The surface this nanobody covered was a patch of helices and adjoining loops on a eukaryotic ACB (acyl-CoA-binding) domain-containing protein. The starting design reached it through its CDR3 loop.

Target sequence: MSLAENFEAAAAEVKTFTTKPTNEDLLALYGLYKQAKEGDNTTGKPWAVQVEASAKWNAWDSNKGITKEAAMEKYIALVADLKKKYM

Starting nanobody: QVQLQESGGGLVQAGGSLRLSCAASGNISSIKATGWYRQAPGKERELVASITSGGITYYADSVKGRFTISRDNAKNTVYLQMNSLKPEDTAVYYCAASEAIWALLPGGLSIPIDYWGQGTQVTVSS

Folding the sequences together gives this model.
Amino acid sequence: MSLAENFEAAAAEVKTFTTKPTNEDLLALYGLYKQAKEGDNTTGKPWAVQVEASAKWNAWDSNKGITKEAAMEKYIALVADLKKKYM
Amino acid sequence: QVQLQESGGGLVQAGGSLRLSCAASGNISSIKATGWYRQAPGKERELVASITSGGITYYADSVKGRFTISRDNAKNTVYLQMNSLKPEDTAVYYCAASEAIWALLPGGLSIPIDYWGQGTQVTVSS
């Protein structure tokens, strides 16, 4: 089984959670997903008044420097942990 | 994938009623929640009502008691019955659908919605 296949399976598994994850958990998932799919964040930081966009941007940017493959591994592990909370 | 087609919008006098329809086609077995968002001029898009594949419903406080969401599984169509309409209900109404049963619930960080309709205008005159 490839790492990429396991990563996509984990992403699909998030959709099966029975309750809405907390903002903290959603941001952690988002940041790793973006790093895994697109690599380092090279976008400009949103205006501070755009609270949600800034939180998402920061979550992605905080993973800068890890490889796409490392982000996939971290994402898979995070989903495994979050299943205990939301499934 | 999944296509959503809205209908039923239009102009109505305050106190009147409209029924919006959202017909889904394509790989619809993956859909776990369907709902309606609206966006008034100068305002952020807001969740109005949603229904899960299991029939659990949600309504925004501003529409409770006036709007009813329902689903016809035979037609793969979700309806929004809008009664006692007010000028503040004027907006573009968007059908939305998600593969995640929890995705069309209020509060917290928004998540990307899997599928959107094109929107239908509802205008309520005083």

All structures and changes in binding described here were computed, not measured. Residues are numbered sequentially along each chain, without an antibody numbering scheme. Every swap was made in the binder, and each candidate was built on, and compared with, the running best.

## Candidate 1: Leu105Phe

With Leu105Phe installed, the nanobody was predicted to be a far inferior binder. Leu105, in CDR3, had hydrogen-bonded through its backbone to target Lys20. The variant could not be placed reliably on the target, so the cause was unclear.

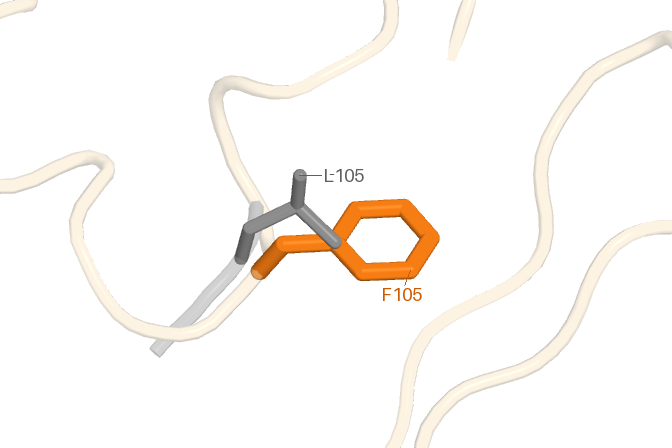
Leu105Phe overlaid on the earlier pose, with the old side chain gray and the new one orange; target residues, blue in these close-ups, are too distant to appear. Here and below, any dashes link polar atoms that lie close in one sampled model; the text follows the consensus of the predictions, so the two can differ.

## Candidate 2: Ser110Gly

The modeled complex suggested that Ser110Gly loosened binding. Ser110 had hydrogen-bonded to target Glu52 through both backbone and side chain. Glycine lacks the hydroxyl and makes a loop more flexible, and either might explain why no dependable pose emerged.

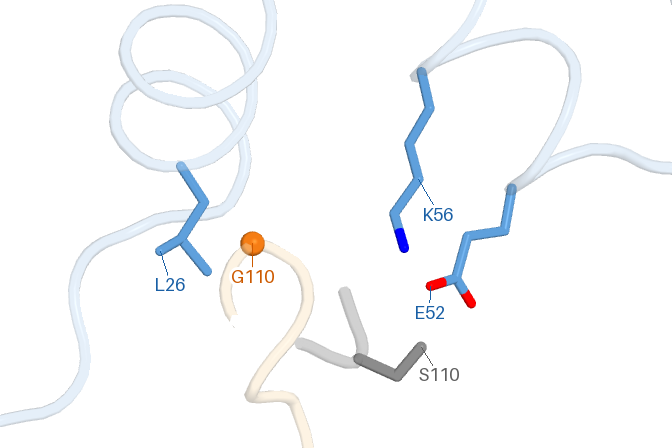
Ser110Gly overlaid on the earlier pose, with target Leu26, Glu52 and Lys56.

## Candidate 3: Trp102Glu

As a result of Trp102Glu, much predicted affinity was lost. Trp102 had nestled against target Val14, Phe17, Thr19, Lys20, Pro21 and Leu26 and hydrogen-bonded to the Phe17 backbone. The variant had no trustworthy pose, probably because a smaller, charged side chain could not fill that largely nonpolar site.

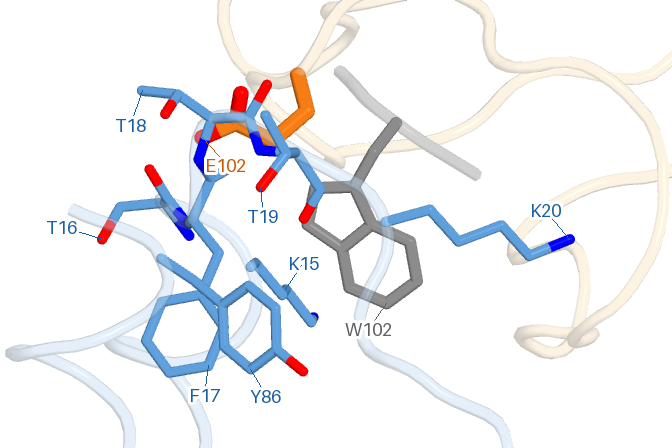
Trp102Glu overlaid on the earlier pose, with target residues including Phe17, Thr19 and Lys20.

## Candidate 4: Gly108Asn

Introducing Gly108Asn gave looser computed binding. Gly108 had only grazed target Asn23, and the variant's placement was too uncertain to show what the added amide did. The starting design remained the running best.

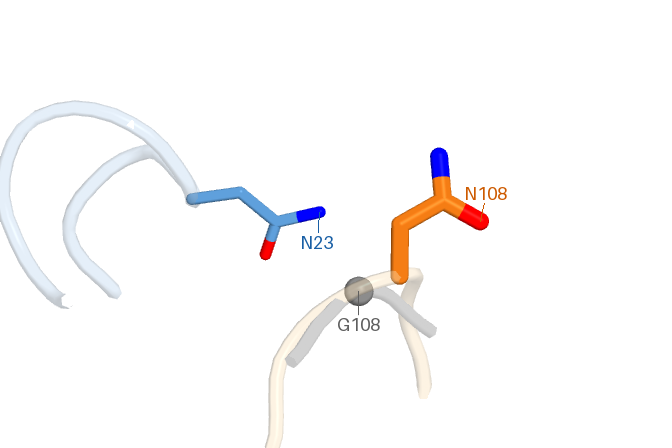
Gly108Asn overlaid on the earlier pose, with target Asn23.

## Candidate 5: Gly108Leu

For Gly108Leu, predicted binding moved upward. Where glycine had brushed target Asn23, leucine rested against target Val51 and Glu52. Binder Leu105 and Leu109 gained contacts with target Lys20, although Ser110 lost its hydrogen bonds to target Glu52. Given the asparagine result, the benefit seemed to come from nonpolar surface more than size. This became the running best.

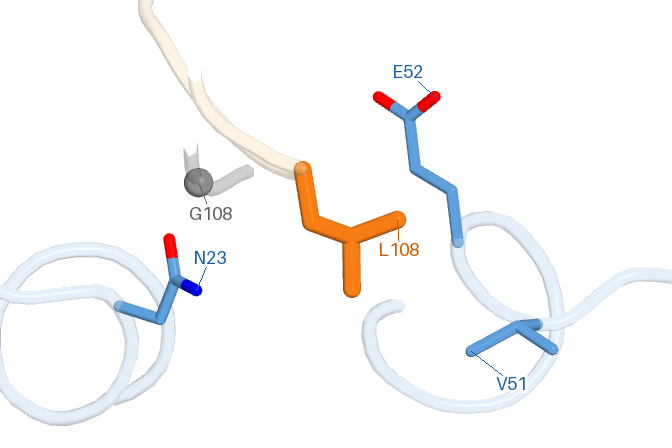
Gly108Leu with target Asn23, Val51 and Glu52.

## Candidate 6: Leu105Phe

Leu105Phe, now alongside Leu108, greatly weakened modeled binding. In this background Leu105 had both leaned on target Lys20 and hydrogen-bonded to it through the backbone. Phenylalanine again left the pose unresolved, with no contacts to explain the drop.

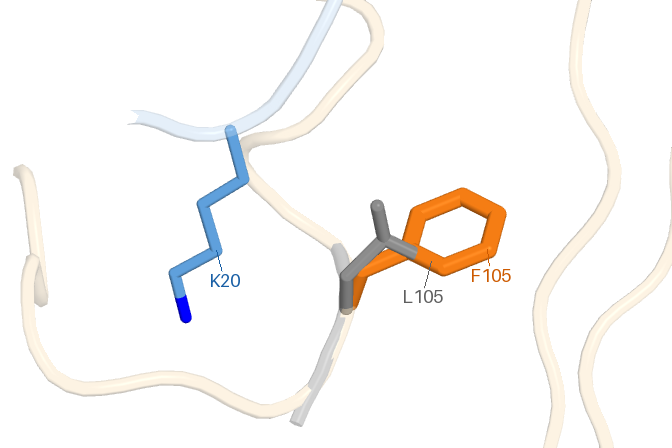
Leu105Phe overlaid on the earlier pose, with target Lys20.

## Candidate 7: Ile111Leu

Carrying Ile111Leu, the nanobody was expected to be a much poorer binder. Both side chains only skimmed target Lys15, but binder Trp102 lost its hydrogen bond to the target Phe17 backbone, and Leu105 lost its bond to target Lys20. Moving the side chain's branch point may have altered the shape of CDR3.

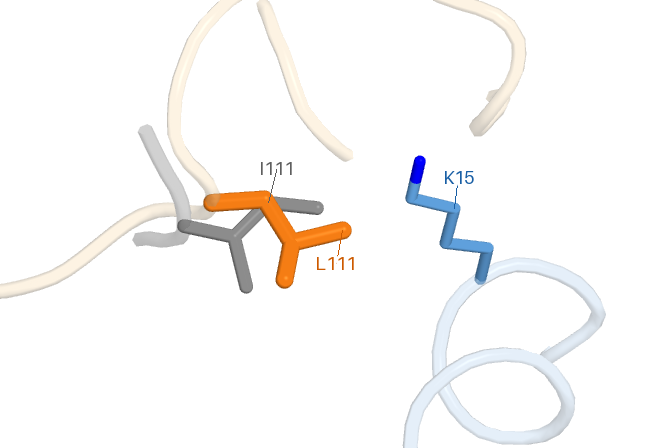
Ile111Leu with target Lys15.

## Candidate 8: Pro112Phe

The model indicated that Pro112Phe tightened binding. Proline had made no lasting contact, whereas phenylalanine settled against target Val14, Lys15, Leu26 and Leu29, a mostly hydrophobic surface well suited to a ring. The pose shifted, bringing framework Glu44 against target Gln50 and Val51, with a hydrogen bond to the Val51 backbone. Binder Ile101 and Trp102 lost their packing with target Thr18 and Thr19, respectively, and Leu105 lost its hydrogen bond to target Lys20. The swap was carried forward.

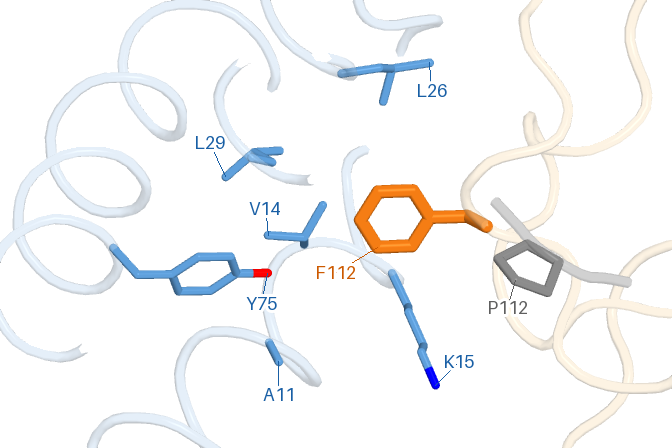
Pro112Phe with target residues including Val14, Lys15, Leu26 and Leu29.

## Candidate 9: Tyr58Asn

With Tyr58Asn, predicted affinity was neither appreciably gained nor lost. That fitted a CDR2 position where neither side chain made sustained contact with the target. The running best kept its tyrosine.

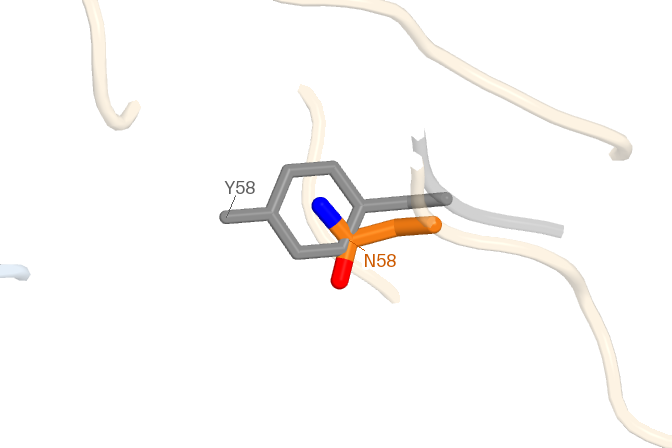
Tyr58Asn, with no target residue near enough to be drawn.

## Candidate 10: Leu109Pro/Phe112Leu

Introducing Leu109Pro/Phe112Leu produced far looser binding in the model. Leu109 had lain against target Asn23, Leu27 and Glu52 and formed a backbone hydrogen bond to Asn23; proline, which has no backbone NH, kept none of this. Leu112 only grazed target Val14, giving up the ring's broad contact. The pose moved and binder Ile111 parted from target Leu27. Either swap, or both, could have been responsible.

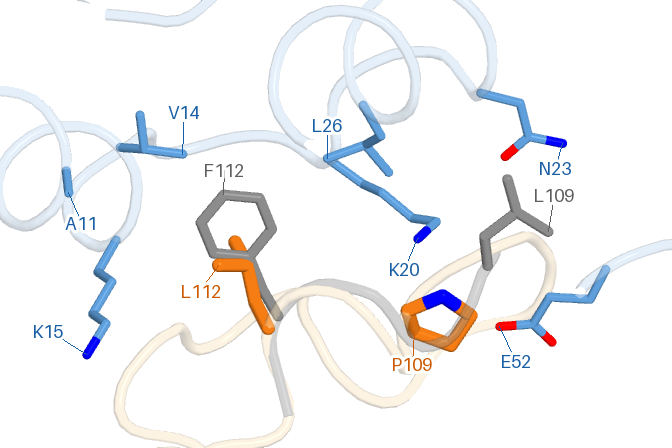
Leu109Pro/Phe112Leu with target residues including Val14, Asn23, Leu26 and Glu52.

## Candidate 11: Tyr58Asn/Leu105Phe

For Tyr58Asn/Leu105Phe, the direction of computed binding was upward. The contacts did not explain it: position 58 still stood clear of the target, and Phe105 rested on target Lys20 as leucine had. Tyr58Asn alone had been neutral, and Leu105Phe alone had been tried only before Phe112 arrived, so neither could be credited. Both entered the running best.

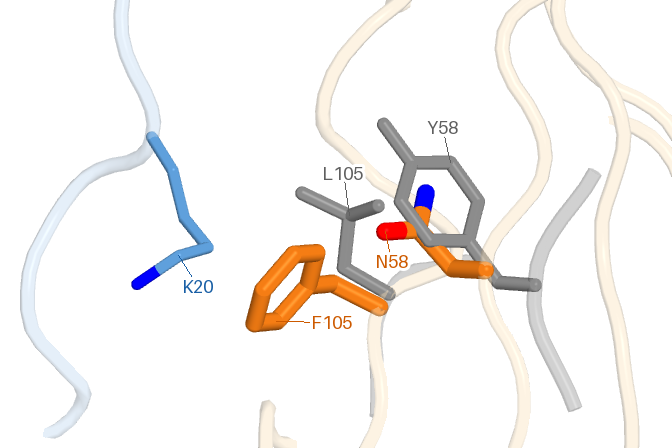
Tyr58Asn/Leu105Phe with target Lys20.

## Candidate 12: Phe105Ser

Phe105Ser left predicted binding essentially unchanged. Serine made only a glancing contact with target Lys20, where the ring had lain against it, suggesting that this packing contributed little. Phe105 was retained.

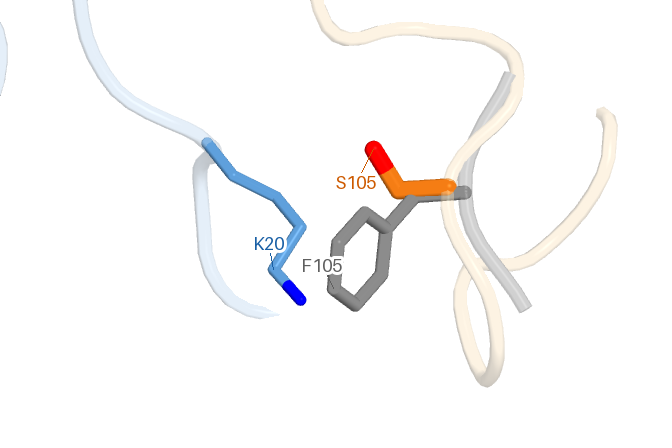
Phe105Ser with target Lys20.

## Candidate 13: Asp114Tyr

With Asp114Tyr in place, the model described an inferior binder. Asp114 had formed a salt bridge with target Lys15, whereas tyrosine merely lay alongside it. Binder Phe112 also lost contact with target Lys15 and Leu29. Trp102 gained a hydrogen bond to the target Val14 backbone, apparently too little to offset the missing charge pair and packing.

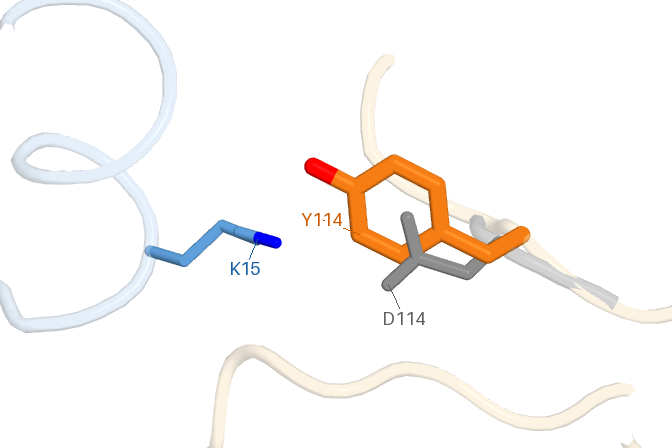
Asp114Tyr with target Lys15.

## Candidate 14: Ile111Gly

The computed complex suggested that Ile111Gly loosened binding. By this stage Ile111 sat against target Leu26, Leu27, Tyr30 and Lys56, while glycine only skimmed target Glu52 and Lys56. Binder Leu109 traded packing with target Asn23 for Leu26 and Lys56, Trp102 moved its hydrogen bond from the target Phe17 backbone to that of Val14, and Phe112 left target Lys15. Isoleucine probably both covered hydrophobic surface and braced the loop.

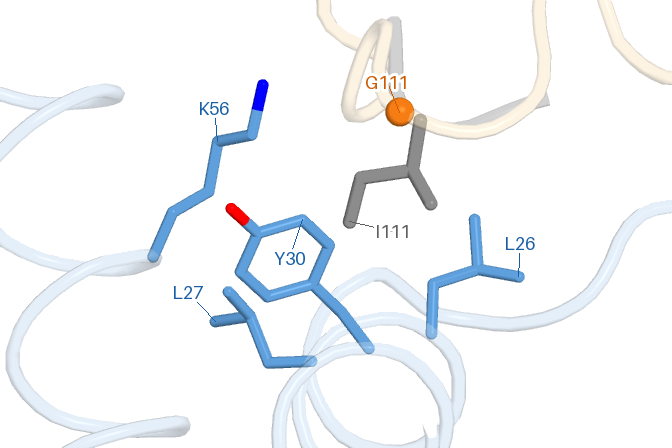
Ile111Gly with target Leu26, Leu27, Tyr30 and Lys56.

## Candidate 15: Phe105Ile/Leu108His

As a result of Phe105Ile/Leu108His, predicted affinity fell steeply. Ile105 kept the contact with target Lys20. Leu108 had by now come to rest on target Lys20 and Leu26, and histidine kept only Lys20. Binder Gly107 lost its backbone hydrogen bond to target Asn23 and Phe112 lost target Leu29, though Ser110 gained a backbone bond to target Lys56. A more polar residue at 108 was a plausible cause, but the swaps were not tested separately.

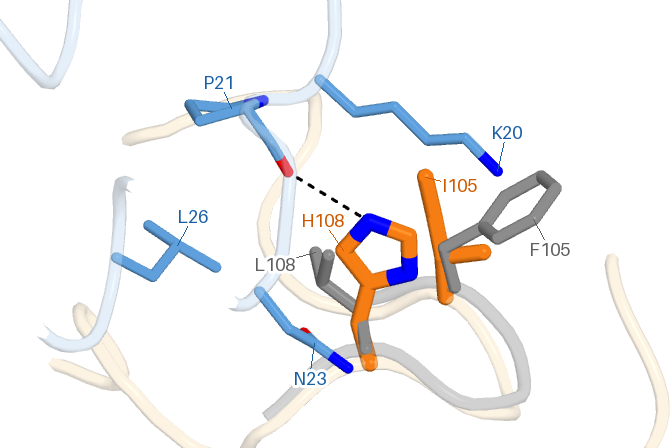
Phe105Ile/Leu108His with target Lys20, Pro21, Asn23 and Leu26.

## Candidate 16: Ala100Asp

Introducing Ala100Asp led to much looser predicted binding. Ala100 had fitted against target Lys15, and the variant yielded no reliable pose. Aspartate might seem a natural partner for lysine, but binder Glu99 and Asp114 already paired with it, so a third acid may have been crowded or repelled.

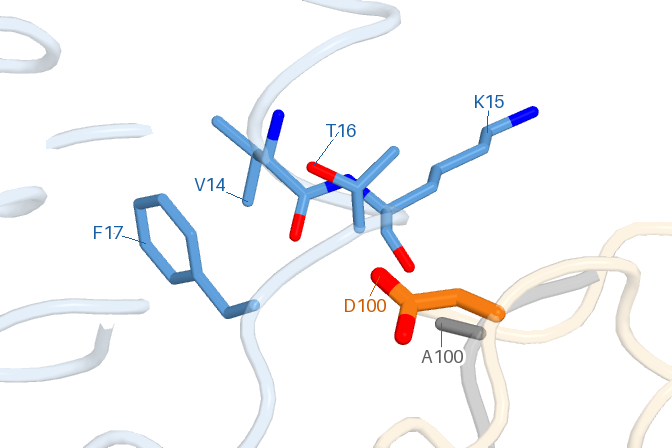
Ala100Asp overlaid on the earlier pose, with target Val14, Lys15, Thr16 and Phe17.

## The overall best

Candidate 11 was the overall best, carrying Tyr58Asn/Leu105Phe/Gly108Leu/Pro112Phe. It was predicted to bind far better than the start, with a confidently modeled interface.

Final nanobody: QVQLQESGGGLVQAGGSLRLSCAASGNISSIKATGWYRQAPGKERELVASITSGGITNYADSVKGRFTISRDNAKNTVYLQMNSLKPEDTAVYYCAASEAIWALFPGLLSIFIDYWGQGTQVTVSS

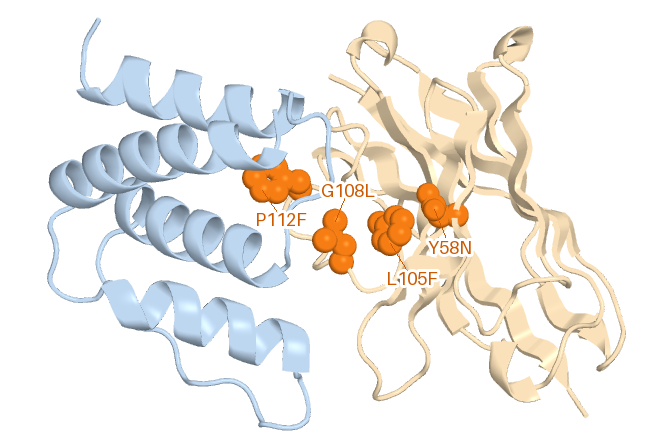
The whole final complex, with the target pale blue, the binder pale orange and side chains that differ from the start as orange spheres.

## What this target wants

The predictions favored hydrophobic CDR3 side chains gathered around target Leu26. Binder Trp102 covered the site by the target's Phe17 to Pro21 loop, Phe112 reached target Val14 and Leu29, and Ile111 met target Leu27 and Tyr30. Leucines at binder positions 108 and 109 completed the cluster.

Around it, the models favored binder Glu99 and Asp114 paired with target Lys15, with a small, uncharged Ala100 alongside. The backbones of binder Gly107 and Leu109 hydrogen-bonded to target Asn23, Ser110 bonded to target Glu52, and framework Glu44 to the target backbone from Val51 to Ala53. Binder position 58 made no steady contact, and the preference at 105 depended on the rest of the design.

The predictions disfavored an acid at binder positions 100 or 102, glycine at 110 or 111, asparagine at 108 and tyrosine at 114. Even Ile111Leu was costly in the earlier pose, and both Leu109Pro/Phe112Leu and Phe105Ile/Leu108His fared badly as pairs.